Interviewer: The target is an inner membrane protein (DUF1819), with this sequence: MTETTYAARTSHAFVLTETATVAQLIHQGVTQEQIRTQVLVEDLFGLRSQVSRARALQTILKRLGQTTEAYIQFIATGNPDIRRLTILFLILREDRLLREFIAEVLLDKIKGCDRLVTPADLRTFFETKRDSCSAVAAWSESTYKKVASNTLLVLVNAGLLQPTSPKGNYQIRAVPIPSALRQQLLADGLGYYLSLMLDV

The starting minibinder is: MKEPLNESSRANLLFLLFEILDEVVEENNIVLDIEHQDKIFELVLEKAKKKISFDVEDIKSSIKEVLEFELSEYEQ

In silico complex, binder last:
């Protein structure tokens, strides 16, 4: 199985600007040790606590360490659209629950000509996961709410969801996928991730 | 080991703690929010400050010990 471990996120922020900054440093040939010093000691990200700096950097280096130079270059030197969608791709590689939410909720709704995501849709999705996965069944209500909130936040930051009325509802948005990213994903045999980015 | 913990060494220790925590959490399907992660790391750092020398296995043991304690306190 080439997929990541099934893990839930409660605070896995998109970290767009910070990821781009680190990708730029990597692209310029800055060593990982020098990057750690700039982020952790010199506070490149402008975060008040050393713990927050370490959390952000670990998240970013894990994402960038699991991909190749072509995708790092899209993030480091690309325009905002290709940067954002490439970071989404990296997040999707690590986050099985997010991949399943997109496939089972967003793509299913689009297939049924519906682009509205409601609180009931979230409840149904997580109830299904609680029934099929003992780890999810063990979550507290607080954990469920935080994971659901994080899932929505990632998709809003990626541009695939837009908050709408009434509160708690989201509109599914089609986002144009830059041709260079599409071509690279297809060349790498990763076309499934194009479908997850709503390339319909 | 003669070197005291300076700012650079302390920062690298924090990064190592996050790598180990992320591994332990993923392997055990544990879900921690930011407030719990921050509290755990403050506790582990306080334990580390009380020791003259520290290796990776001691750090892993400290993280597991604090995780077990903190999870039992917050399983409400």
């Amino acid at each position: 199985m080439t997929e990541t471990t099934y893990a839930a996120r409660t605070s896995h922020a998109f970290v767009l600007t910070e990821t781009a900054t680190v990708a730029q440093l990597i692209h310029q040939g800055v060593t990982q040790e020098q990057i750690r010093t700039q982020v952790l000691v010199e506070d490149l990200f402008g975060l008040r606590s050393q713990v927050s700096r370490a959390r952000a950097l670990q998240t970013i280096l894990k994402r960038l360490g699991q991909t190749t130079e072509a995708y790092i270059q899209f993030i480091a030197t690309g325009n905002p659209d290709i940067r954002r969608l490439t970071i989404l791709f990296l997040i999707l590689r690590e986050d099985r629950l997010l991949r399943e939410f997109i496939a089972e909720v967003l793509l299913d709704k689009i297939k049924g000509c519906d682009r509205l995501v409601t609180p009931a849709d979230l409840r149904t999705f997580f109830e299904t996961k609680r029934d099929s996965c003992s780890a999810v069944a063990a979550w507290s209500e607080s954990t469920y709410k935080k994971v659901a909130s994080n899932t929505l936040l990632v998709l809003v930051n990626a541009g695939l969801l837009q908050p709408t009325s009434p509160k708690g509802n989201y509109q599914i948005r089609a986002v144009p996928i830059p041709s260079a990213l599409r071509q690279q994903l297809l060349a790498d045999g990763l076309g499934y991730y194009l479908s997850l980015m709503l390339d319909v | 080991m003669k070197e005291p913990l300076n700012e650079s060494s302390r920062a690298n220790l924090l990064f190592l703690l996050f790598e180990i925590l992320d591994e332990v959490v993923e392997e055990n399907n544990i879900v921690l929010d930011i407030e719990h992660q921050d509290k755990i790391f403050e506790l582990v750092l306080e334990k580390a400050k009380k020791k003259i020398s520290f290796d990776v296995e001691d750090i892993k043991s400290s993280i597991k010990e604090v995780l077990e304690f903190e999870l039992s306190e917050y399983e409400q």

All structures and binding outcomes here are computed, not measured.

What does E7A+F15Y do? Binder E7 touches target V41, and binder F15 lies against target R36, L40, L57, Q58 and L61.

Designer: Predicted affinity is about the same, so the starting design remains the parent sequence. A7 makes no lasting contact, while Y15 keeps all of F15's partners except L40. Another aromatic ring seems acceptable on this largely nonpolar patch.

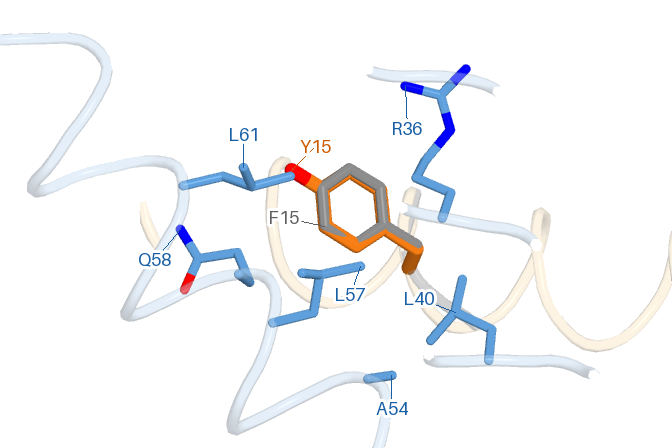
F15Y beside target R36, L40, L57, Q58 and L61, with the old side chain gray, the new one orange and target residues blue. Throughout, dashed lines are the polar contacts of just the one model drawn; the text goes by what most predictions agree on, which may be fewer bonds.

Interviewer: And A11P+I34E? A11, in the binder's first helix, touches target L40, while loop residue I34 meets target S11 and R55.

Designer: That is a predicted gain, and both substitutions carry forward. P11 reaches target V41 as well as L40. E34 hydrogen-bonds to S11 and forms a salt bridge with R55, so an acid probably suits these polar neighbors better, though either substitution could be responsible.

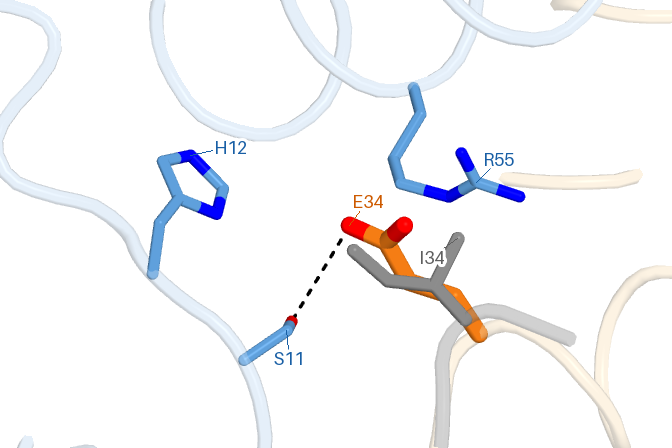
I34E with target S11, H12 and R55.

Interviewer: What about N12F+F41V? Binder N12 only grazes target R36 and L40, and F41, in the binder's second helix, has no consistent partner.

Designer: The modelled interaction gets much stronger, and this mutant becomes the parent sequence. F12 rests on target R36, L40 and V41, while binder V41 just brushes target V51. Binder I30 also gains a backbone hydrogen bond with target A8. Covering nonpolar surface with the new ring is a plausible reason, but its effect is not isolated.

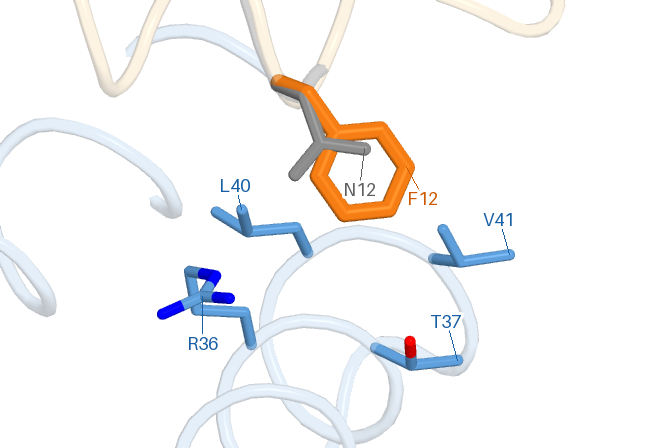
N12F with target R36, T37, L40 and V41.

Interviewer: How does L32K+Q37W fare? Binder L32 hydrogen-bonds through its backbone to target A8 and T10, and binder Q37 hydrogen-bonds to target R9.

Designer: It is computed to be favorable, and both join the parent sequence. The local contacts do not explain why: K32 sits near the likewise positive target R55, and W37 has no steady partner. The binder shifts, however, letting its E7 hydrogen-bond to target Q50 and its R10 lean against that residue, so the benefit may be indirect.

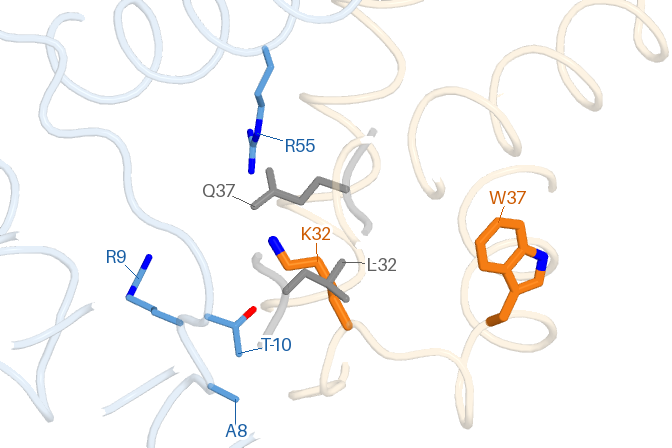
L32K+Q37W with target A8, R9, T10 and R55.

Interviewer: E7V+F15M changes that Q50 partner and the ring lying on the target's L40, L57 and L61 patch. What happens?

Designer: Predicted affinity is lower, so the parent sequence stays. V7 hardly reaches Q50, and binder R10 loses its contact there. M15 still covers the patch and adds target A54. The lost hydrogen bonds may be the cost, or a flexible chain may fit less snugly than a ring.

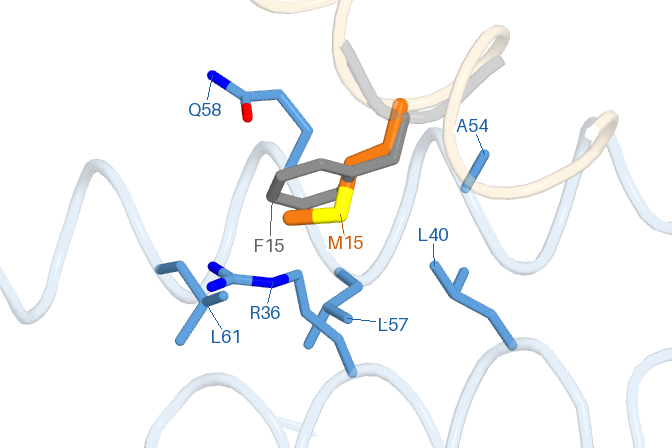
F15M with target R36, L40, A54, L57, Q58 and L61.

Interviewer: And F18A+E19H? In the binder's first helix, F18 contacts target V51, A54, R55 and Q58, and E19 touches Q58.

Designer: This is a predicted loss, and neither is kept. A18 retains only Q58, which H19 merely skims. Removing the ring probably leaves a stretch of target helix poorly covered.

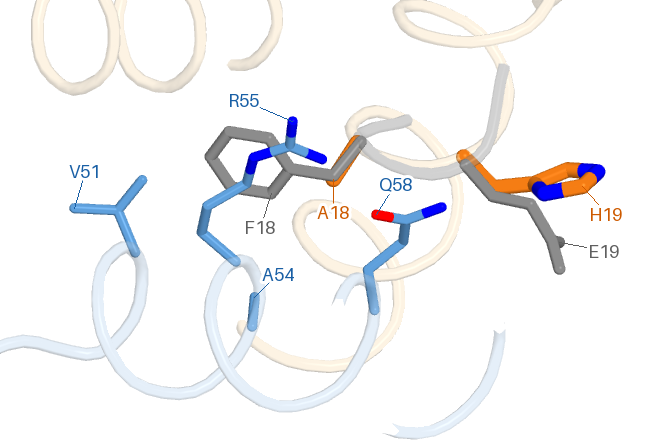
F18A+E19H with target V51, A54, R55 and Q58.

Interviewer: What comes of P11M+D22E? Binder P11 sits against target L40 and Q50. Binder D22 forms salt bridges with target R55 and K62 and a hydrogen bond with Q58.

Designer: The modelled interaction gets weaker, so the mutant is dropped. M11 adds target R53, but the binder's hold on Q50 loosens, and E22 keeps only the R55 bridge. The shorter aspartate may place its charge better among those partners, and methionine may disturb its neighbors.

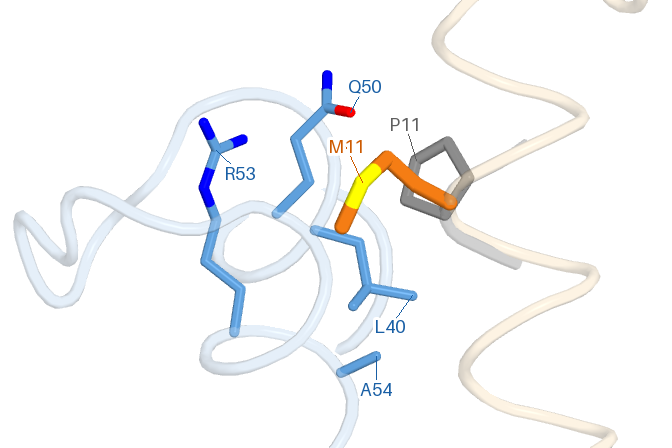
P11M with target L40, Q50, R53 and A54.

Interviewer: How about N29F+Y74S, both in binder loops? N29 hydrogen-bonds to target T5, and Y74 touches target T10.

Designer: There is no clear predicted change, and the parent sequence stands. F29 lies against target T5 and Y6, while S74 keeps T10 and hydrogen-bonds to target K146. These contacts may simply be interchangeable with the old ones.

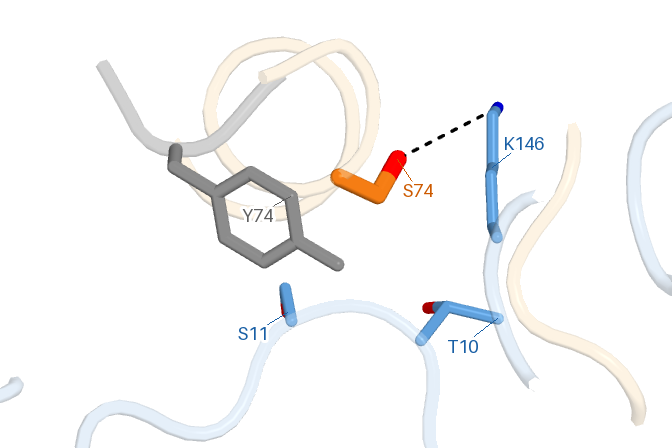
Y74S with target T10, S11 and K146, the old binder overlaid on the new pose.

Interviewer: What does E7D+R10P do? Both binder residues meet target Q50, E7 through hydrogen bonds and R10 through packing.

Designer: It is computed to be strongly unfavorable and is discarded. D7 loses steady contact, P10 scarcely meets Q50, and binder P11 comes off target L40. Aspartate may be too short, and a second consecutive proline could distort the start of the helix.

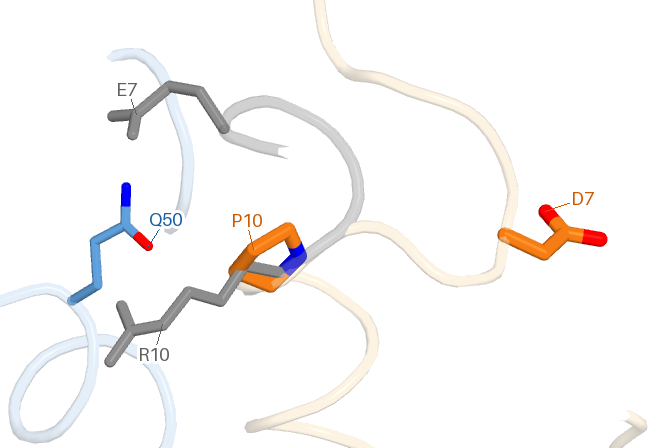
E7D+R10P with target Q50, the old binder overlaid on the new pose.

Interviewer: And P11Y+F15Q? Binder P11 touches target L40 and Q50, while binder F15 spans target R36, L40, L57, Q58 and L61.

Designer: Predicted affinity is far lower, and the parent sequence is retained. Y11 adds hydrogen bonds to target R53 and the L40 backbone, but Q15 touches only target A54, and binder E7 and R10 let go of Q50. The new bonds apparently cannot make up for those losses, and polar glutamine is a poor match for leucines.

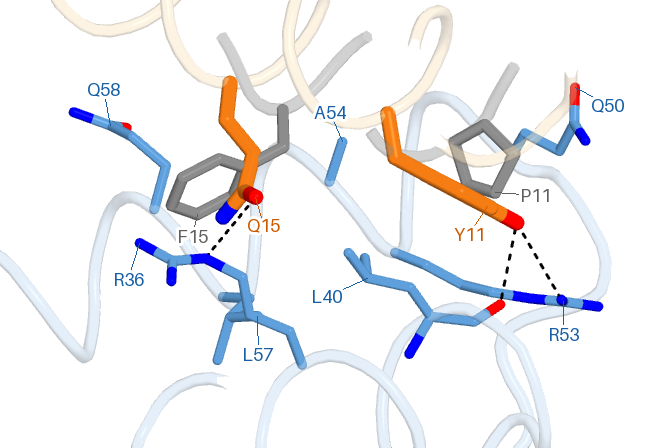
P11Y+F15Q with target R36, L40, Q50, R53, A54, L57 and Q58.

Interviewer: What about R10T+F18W? Binder R10 leans on target Q50, and binder F18 on target V51, A54, R55 and Q58.

Designer: The pair gives a predicted loss and is not kept. Both positions retain their partners, and W18 adds a hydrogen bond to the V51 backbone. However, binder E7 loses a hydrogen bond to Q50, and binder D22 its bridge to R55. The larger ring, the threonine or both may unsettle nearby polar contacts.

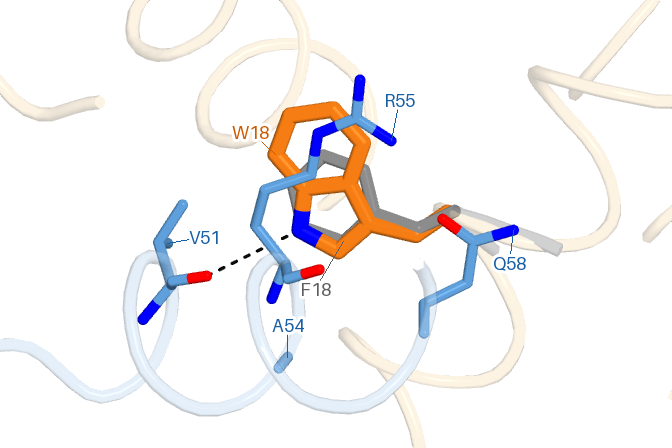
F18W with target V51, A54, R55 and Q58.

Interviewer: F15D+F18E replaces both binder rings lying along the target helix from V51 to L61. What is the result?

Designer: A large predicted loss, so the parent sequence stays. The mutant cannot be placed reliably on the target, leaving its contacts unknown. Burying two charges against nonpolar surface is probably too costly, even with arginines nearby.

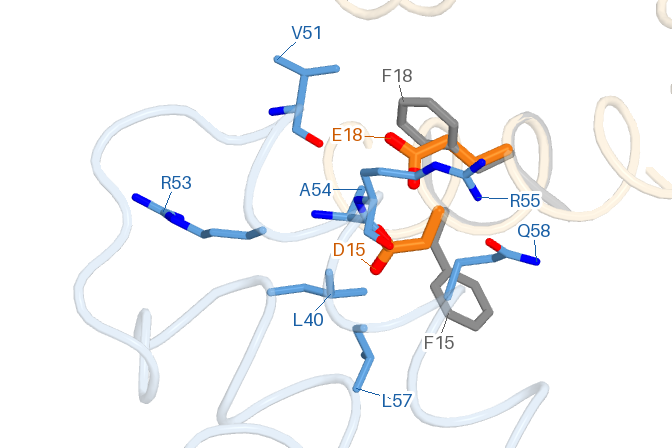
F15D+F18E overlaid on the earlier design's pose, with target L40, V51, A54, R55, L57 and Q58.

Interviewer: How does F12W+E70G do? Binder F12 covers target R36, L40 and V41, and E70, in the binder's third helix, pairs with target R55.

Designer: It is computed to be unfavorable, and neither carries forward. W12 trades target V41 for E33, and G70 makes no stable contact. The altered ring fit, the missing salt bridge or glycine's tendency to loosen helices could each contribute.

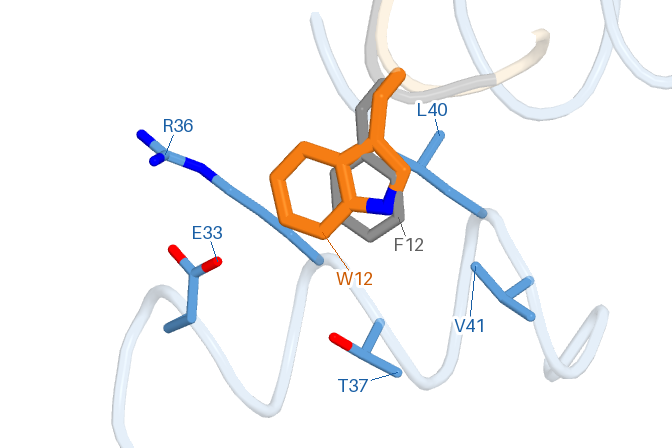
F12W with target E33, R36, T37, L40 and V41.

Interviewer: And F69Y+E70D? Binder F69 rests against target V51, S52 and R55, next to that E70 salt bridge.

Designer: The modelled interaction is essentially unchanged, and the parent sequence remains. Y69 keeps the same partners, and D70 still bridges to R55. Preserving a ring and a negative charge seems sufficient.

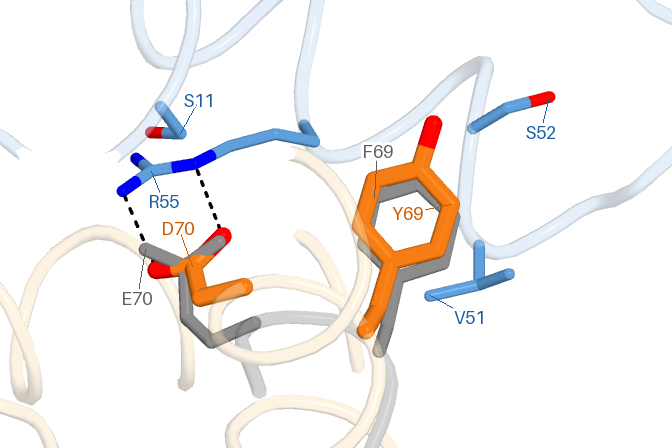
F69Y+E70D with target S11, V51, S52 and R55.

Interviewer: What of N29G+Y74K, at the binder residues that hydrogen-bond to target T5 and touch target T10, respectively?

Designer: Predicted affinity stays roughly level, and the mutant is not adopted. Neither new residue holds a target contact, which suggests these loop positions contribute little.

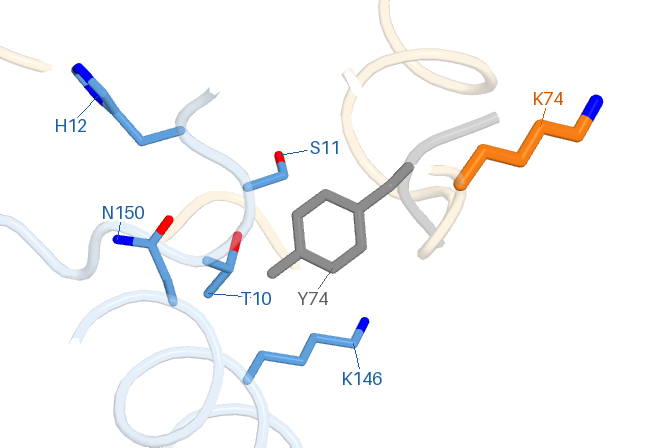
Y74K with target T10, S11, H12, K146 and N150.

Interviewer: Which design is best overall?

Designer: The one carrying A11P+N12F+L32K+I34E+Q37W+F41V, a large predicted gain over the start, with a confidently modelled interface: MKEPLNESSRPFLLFLLFEILDEVVEENNIVKDEEHWDKIVELVLEKAKKKISFDVEDIKSSIKEVLEFELSEYEQ

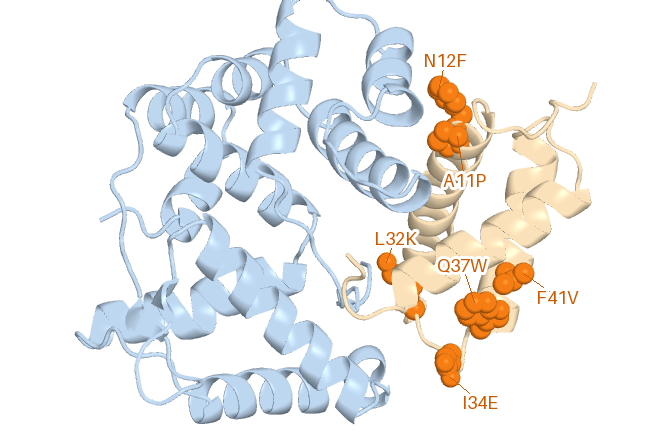
The final complex, with the target pale blue, the binder pale orange and side chains that differ from the start as orange spheres.

Interviewer: So what does this target want from a binder?

Designer: The predictions favor a helix presenting aromatic rings at binder positions 12, 15 and 18 to the surface around target L40, V41, V51, A54, L57 and L61. Phenylalanine suits all three, and tyrosine appears tolerated at 15. They also favor acids facing target R55 and K62, notably aspartate at binder position 22 and either acid at 70, beside a ring at 69. Binder E7, R10 and P11 appear to work together around target Q50, while binder positions 29 and 74 look permissive.

Because the substitutions come in pairs, individual roles remain inferences. Still, the predictions argue against small, polar or charged replacements for the central rings, tryptophan at 12 or 18, bulky residues at 11, proline at 10 and glycine at 70.